User: The target is the abasic site processing protein from Christensenella.

Target sequence: MCEQFSQNGATPEIRSILSEANSKYNGFQMDAGDKNPNDISPVLTISSNNNIEAKPMAWGIPEIENRKYIYQVESDMALHERSLRRCLLRYPVAVPVTGFYEWKKEPLRKKWHKTYFHDSADAIFYLAGFCRHSDENGEPVDHYTLLRSRPNKYLMLYHIRMPLLLKKEEVRDWLNGTNISYYLNRQPFRLKAEPVGTSRRARIPKT

Starting minibinder: GEEYRRFDRRARELLEEFREARANPENRRERLDATVRRLETLDFFAIMAGINSPALDEVNDVIDAYLAQ

Computed backbone of the complex, before any changes:
């Protein structure tokens, strides 16, 4: 599972998104930096007027009675479950990021390395997901979950749980619900991967 | 199990609320919209939990029919 993403404050685009969202949503003073489960971050949505805007949203869709949170959904599930496709088509989101952290397992060894993934070509890219509105879950803020990219040989070999990635030019298409099956099916574009800190020996966490 | 009974009971409750809202002309559109949003939320969490029941099948059908209008 994706544990963390970054919205680095040194990046002008991130500062601009934060400034706009914090100004528009007076009760939120969101900060740049690393974001964890349950954190509130600026997340892109599209209005009925076809305007893309950043709204404060909390990571993890809550089931109130059970205090369970859904932090990610497999793209395969979203492709094949009618109910999940319906949710996705109504409430798509895109999370602007400078990068994200995931665990990478060395082949033939029981070592895991926390790895930072980022785009060498562009300062930011986007993680695809969907949300549930606050009035539907009784919470003061909207909540979102992230889609996980379909596996491929590389991801399976290194046990990388890659999020579903979007380029800037694809965001409007995604937020309008256009070509959803294409984005859910495709392979992630190449990212640069850099180790972070020391490795650990651990079994893959159960989801 | 316990989760099955919880989801199944909630599905039956919301389906009854939907039927009551359909039968009452007072704020019908607003009540139906609100109930359908709750049905959608239940449906989402039932799928994520891997829970199926006859009531949940009806929930899915009710949502589809309502949104197709």
């Amino acid at each position: 599972m994706c544990e963390q993403f970054s919205q680095n404050g040194a990046t002008p685009e991130i500062r601009s998104i934060l400034s706009e969202a914090n100004s528009k949503y007076n009760g939120f003073q969101m900060d740049a930096g690393d974001k964890n489960p349950n954190d509130i971050s600026p997340v892109l949505t599209i209005s009925s007027n076809n305007n893309i805007e950043a709204k404060p949203m909390a990571w993890g869709i809550p089931e109130i009675e059970n205090r369970k949170y859904i932090y990610q959904v497999e793209s395969d599930m979203a492709l094949h479950e009618r109910s999940l496709r319906r949710c996705l088509l109504r409430y798509p989101v895109a999370v602007p990021v400078t990068g994200f952290y995931e665990w990478k397992k060395e082949p033939l060894r029981k070592k895991w390395h926390k790895t930072y993934f980022h785009d060498s070509a562009d300062a930011i890219f986007y993680l695809a997901g969907f949300c549930r509105h606050s009035d539907e879950n009784g919470e003061p803020v909207d909540h979102y979950t992230l889609l996980r990219s379909r596996p491929n040989k590389y991801l399976m070999l290194y046990h990388i749980r890659m999020p579903l990635l979007l380029k800037k030019e694809e965001v409007r298409d995604w937020l309008n619900g256009t070509n959803i099956s294409y984005y859910l099916n495709r392979q992630p574009f190449r990212l640069k991967a850099e180790p972070v800190g020391t490795s650990r020996r651990a079994r893959i966490p159960k989801t | 199990g316990e989760e099955y009974r919880r989801f199944d009971r909630r599905a039956r409750e919301l389906l009854e609320e939907f039927r009551e809202a359909r039968a009452n002309p007072e704020n019908r559109r607003e009540r139906l919209d609100a109930t359908v949003r709750r049905l959608e939320t239940l449906d989402f969490f039932a799928i994520m939990a891997g829970i199926n029941s006859p009531a949940l099948d009806e929930v899915n059908d009710v949502i589809d029919a309502y949104l197709a209008q």

The structures and binding effects here are all model predictions, with nothing measured in an assay.

Binder R37, in helix 2, makes a backbone hydrogen bond to target R132. Does R to H at position 37 do anything to binding at all?

Reply: Yes, it strengthens predicted binding, and this variant becomes the working design. H37 keeps the backbone bond, adds another hydrogen bond to target R132 and rests against H133. Removing a positive charge beside an arginine may also help.

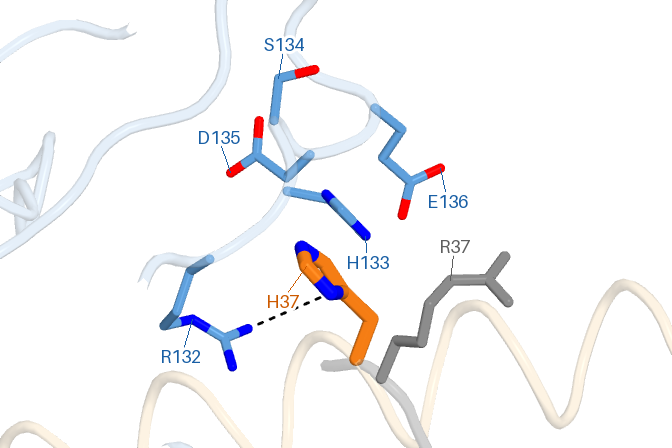
R to H at position 37, with the old side chain gray, the new one orange and target R132 through E136 blue. In every panel, a dashed line is a polar contact in that particular model; the discussion ignores those that don't recur across predictions.

User: Binder N60, in helix 3, hydrogen-bonds to target S83 and R86. With N to H at position 60, would binding suffer?

Reply: No, it is predicted to improve, so the substitution is carried forward. H60 loses those bonds and only grazes target R82. Elsewhere, target R86 trades its salt bridge with binder D43 for one with E40, but the contacts do not clearly explain the gain.

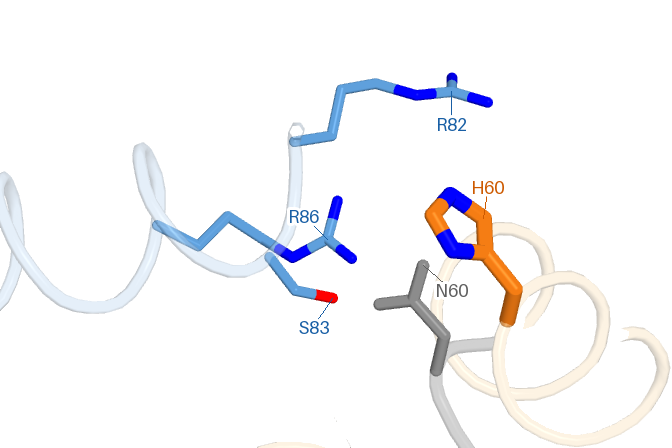
N to H at position 60, beside target R82, S83 and R86.

User: In helix 1, binder R6 forms salt bridges with target E63 and E65, while binder F7 just brushes E63. Would I regret ordering R to L at position 6 with F to H at position 7?

Reply: Probably; predicted binding gets far worse, and neither is kept. L6 hardly reaches the target, although H7 hydrogen-bonds to target E63 and contacts I64. Losing the salt bridges to this acidic patch is a plausible cause, but the substitutions are not tested separately.

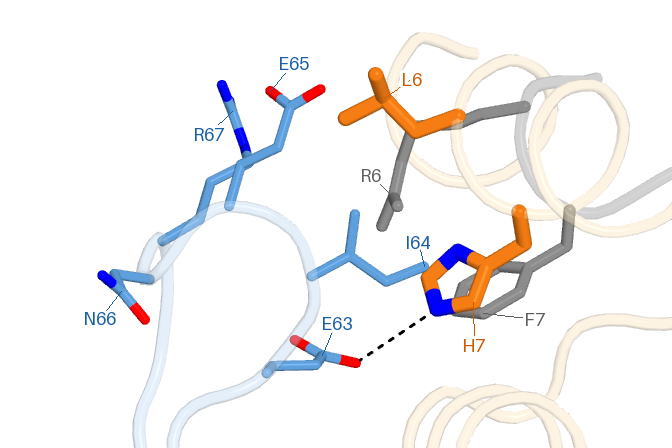
R to L at position 6 and F to H at position 7, near target E63 through R67.

User: Binder F45, in helix 2, lies against target I61, P62, E63 and I70. Is F to A at position 45 an upgrade over the working design?

Reply: No, it is a large predicted downgrade, so F45 stays. Of those target residues, alanine reaches only E63. The ring likely covers a mostly hydrophobic surface that a methyl group cannot span.

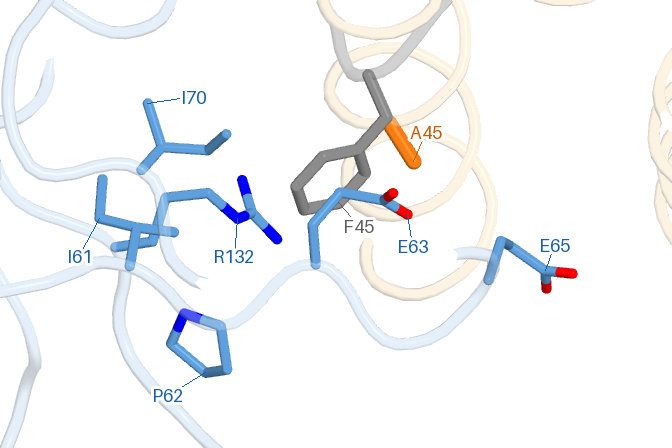
F to A at position 45, with target I61, P62, E63 and I70.

User: Binder F44 contacts target I61, I70, L84, C87 and F130, while binder I63, in helix 3, skims target S83 and R86. Does F to Y at position 44 with I to T at position 63 affect binding?

Reply: Yes, it greatly weakens predicted binding, and both are dropped. The model cannot place this variant reliably, so there are no contacts to interpret. Burying tyrosine's hydroxyl among hydrophobic residues could be costly, though the threonine may contribute too.

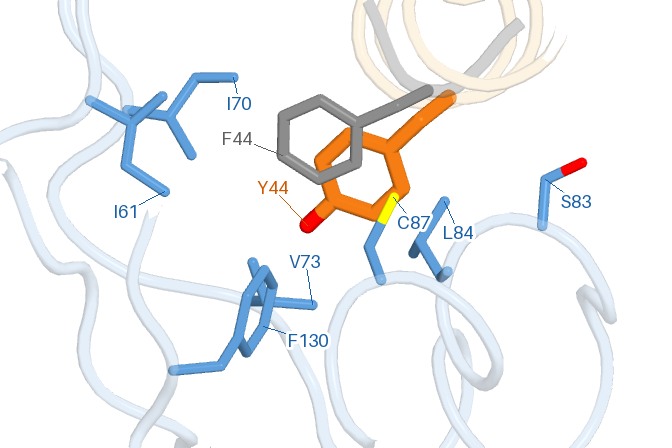
F to Y at position 44, overlaid on the earlier design's pose near target I61, I70, L84, C87 and F130.

User: Binder I47, in helix 2, sits against target E81 and L84. Would binding suffer with I to K at position 47?

Reply: Yes, it is expected to suffer, so the working design stands. Lysine forms a salt bridge with target E81 and touches S83, but loses L84. The new charge pair apparently does not repay the cost of putting a long, charged side chain beside a hydrophobic surface.

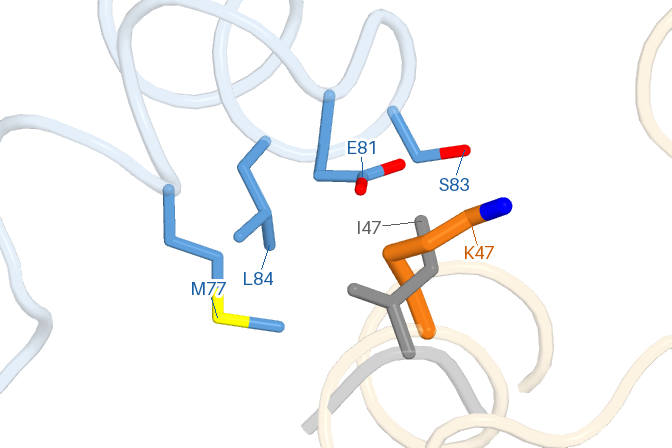
I to K at position 47, with target M77, E81, S83 and L84.

User: Binder D43, in helix 2, touches and hydrogen-bonds to target S83, and binder H60 grazes target R82. Is D to A at position 43 with H to N at position 60 something I'd regret ordering?

Reply: No, it improves predicted binding, and both enter the working design. A43 makes a backbone hydrogen bond to target S83, while the restored N60 bonds to target R82, S83 and R86. Histidine was favored at 60 while D43 was present, so either alanine drives the gain or the positions influence each other. This pair cannot settle which.

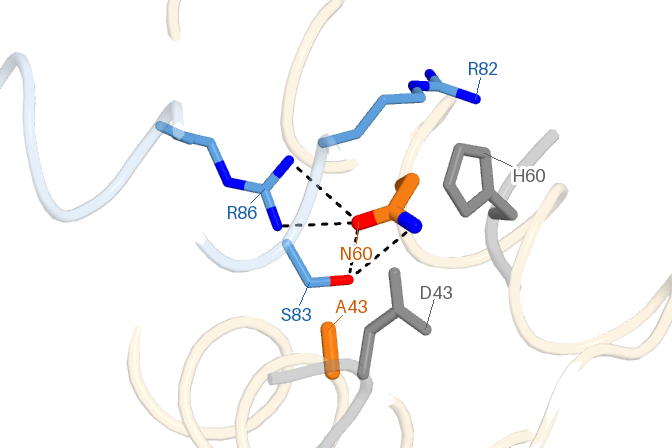
H to N at position 60 and D to A at position 43, beside target R82, S83 and R86.

User: Binder D64, in helix 3, forms salt bridges with target R82 and R86. Is D to K at position 64 an upgrade?

Reply: No, the model rates it a severe downgrade, and it is set aside. No dependable bound arrangement emerges. The likely reason is that lysine turns attraction to both arginines into repulsion.

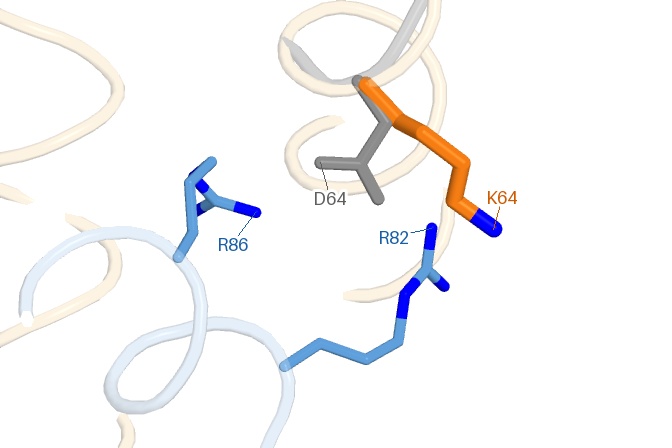
D to K at position 64, overlaid on the earlier design's pose beside target R82 and R86.

User: Binder I47 now touches target E81, S83 and L84. Does I to H at position 47 do anything to binding?

Reply: Yes, it sharply weakens computed binding, so it is not kept. Histidine contacts target M77 and L84 and hydrogen-bonds to E81, but binder A43 and N60 lose their bonds to target S83. The rigid, polar ring may fit poorly enough to disturb its neighbors.

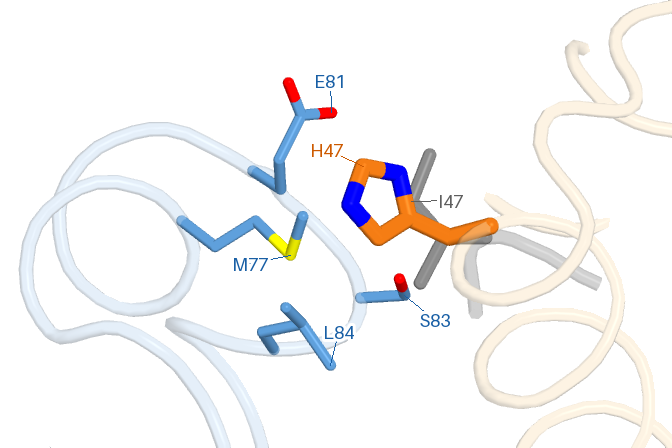
I to H at position 47, with target M77, E81, S83 and L84.

User: Starting from that same isoleucine against target E81, S83 and L84, would binding suffer with I to A at position 47?

Reply: No, predicted binding actually improves, and A47 joins the working design. Alanine only skims those residues and target M77, while binder R6 regains its salt bridge with target E63. Taken with lysine and histidine, this suggests a tight spot where a small side chain lets the helix settle.

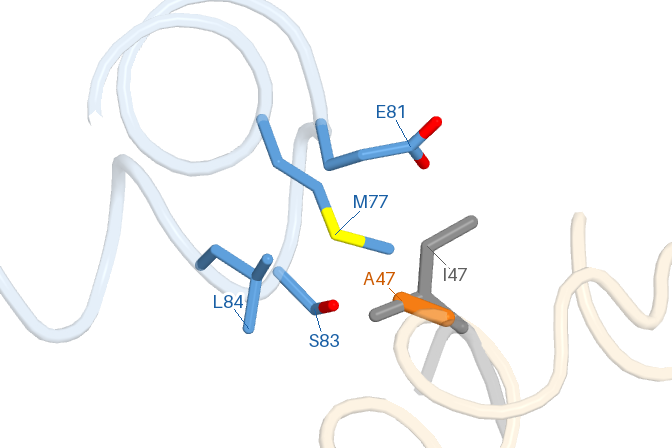
I to A at position 47, with target M77, E81, S83 and L84.

User: Binder M48, in helix 2, nestles against target I70, V73, M77 and L84. Would I regret ordering M to I at position 48?

Reply: Not really; predicted binding is about the same, and M48 stays. Isoleucine keeps target I70 and L84 while losing V73 and M77, so the retained hydrophobic contacts may be enough.

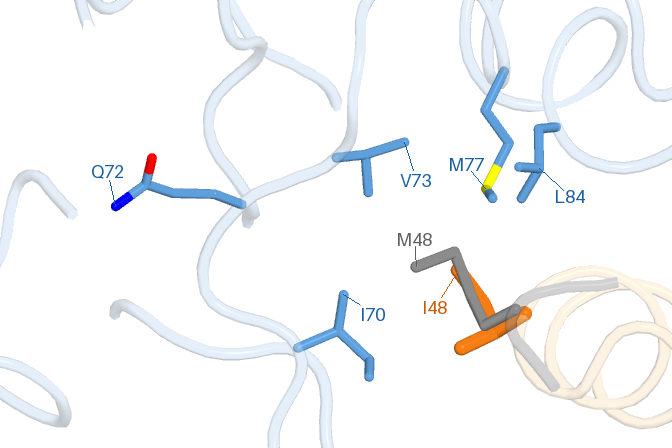
M to I at position 48, with target I70, V73, M77 and L84.

User: Binder T41, also in helix 2, hydrogen-bonds to target R132. Is T to S at position 41 an upgrade?

Reply: No, it is a sideways move in the predictions, so T41 remains. Serine loses the bond and has only glancing contact with target I64 and R132, which suggests that this bond contributes little.

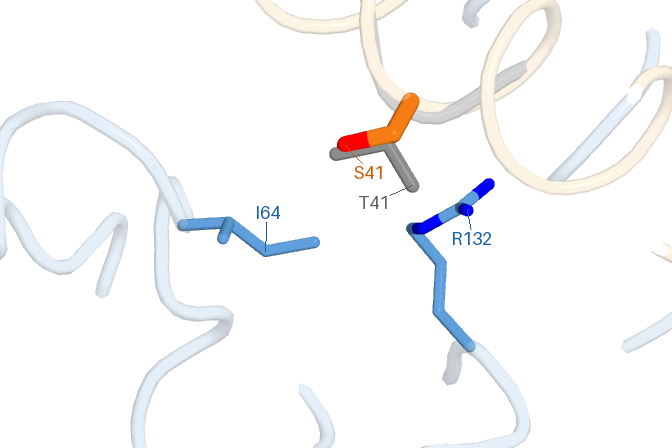
T to S at position 41, near target I64 and R132.

User: Binder A43 has a backbone hydrogen bond to target S83, and binder I63 leans on target R86. Does A to T at position 43 with I to W at position 63 change binding?

Reply: Yes, modelled binding is much weaker, and neither is adopted. T43 keeps the backbone bond and adds a hydrogen bond to target R86, which W63 also touches. These contacts do not explain the loss, though crowding by either larger side chain is possible.

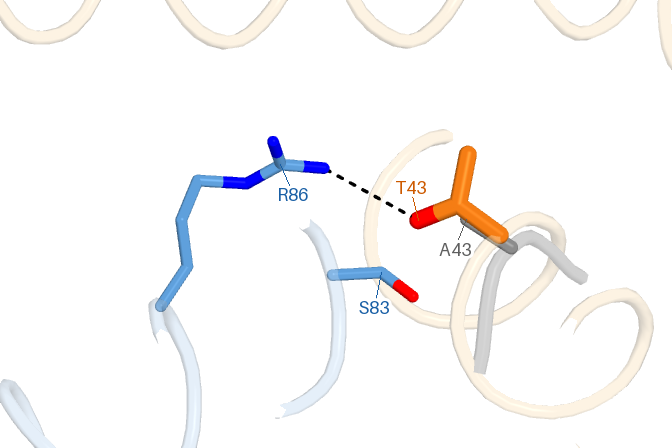
A to T at position 43, beside target S83 and R86.

User: Binder E3, in helix 1, now has no consistent target contact, while binder D64 pairs with target R82 and R86. Would binding suffer with E to D at position 3 and D to A at position 64?

Reply: Yes, it is predicted to suffer, so the working design is unchanged. D3 likewise finds no steady partner, and A64 gives up the salt bridges, scarcely reaching target R82. That lost charge is the likelier cause, in line with the lysine variant at 64, although it is not isolated here.

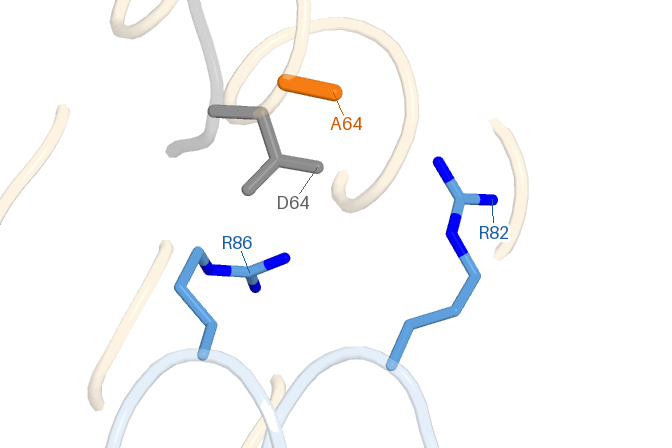
D to A at position 64, beside target R82 and R86.

User: Binder F44 now rests on target I61, I70, L84 and F130, and binder D64 still pairs with target R82 and R86. Would I regret ordering F to V at position 44 with D to E at position 64?

Reply: No, predicted binding improves, and both are carried forward. V44 leaves the hydrophobic cluster and touches target S83. E64 keeps the salt bridges and also lies along target R86, which gains a salt bridge with binder E40. Glutamate's longer reach or a closer fit around valine could be responsible, but neither can be credited alone.

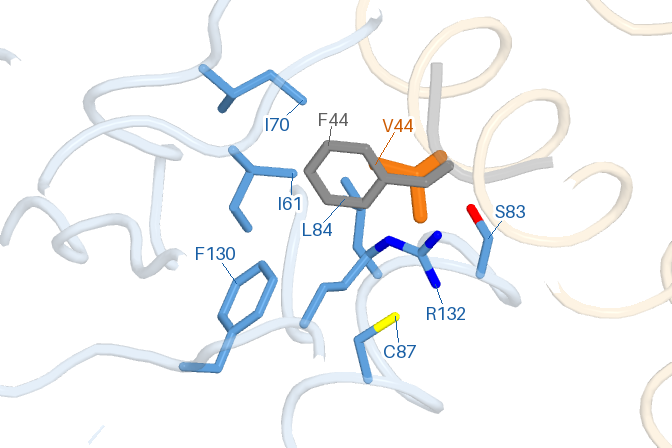
F to V at position 44, with target I61, I70, S83, L84 and F130.

User: Which design comes out best, and what does this target want from a binder?

Reply: That last variant ranks highest, with predicted binding far better than the start's and a confidently modelled interface. It differs from the start by carrying H37, A43, V44, A47 and E64.

Best design: GEEYRRFDRRARELLEEFREARANPENRRERLDATVHRLETLAVFAAMAGINSPALDEVNDVIEAYLAQ

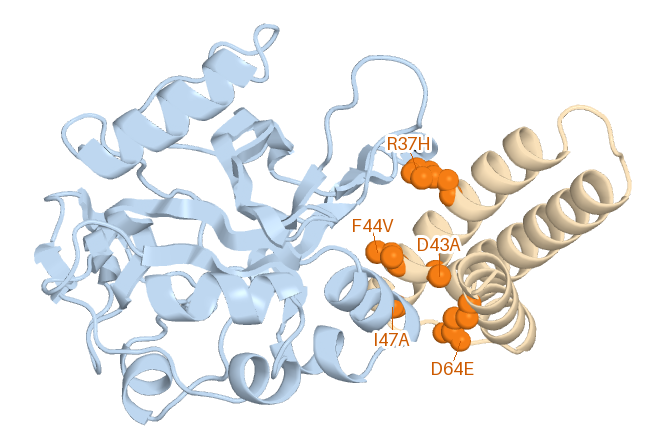
The whole final complex, with the target pale blue, the binder pale orange and side chains that differ from the start as orange spheres.

The predictions favor an interface carried mainly by helices 2 and 3. On helix 2, they favor a large hydrophobic ring at 45 against target I61, P62 and I70, and methionine or isoleucine at 48 against target I70 and L84. Histidine suits 37, beside target R132, and alanine suits 47, while 41 accepts threonine or serine. Alanine at 43 and valine at 44 also do well, though each is supported only as part of a pair.

On helix 3, the predictions favor an acidic residue at 64 facing target R82 and R86, while the choice of asparagine or histidine at 60 remains unsettled.

They argue against a positive charge at 64, alanine at 45, and lysine or histidine at 47. Paired variants also give reason for caution over leucine at 6 with histidine at 7, tyrosine at 44 with threonine at 63, threonine at 43 with tryptophan at 63, and aspartate at 3 with alanine at 64.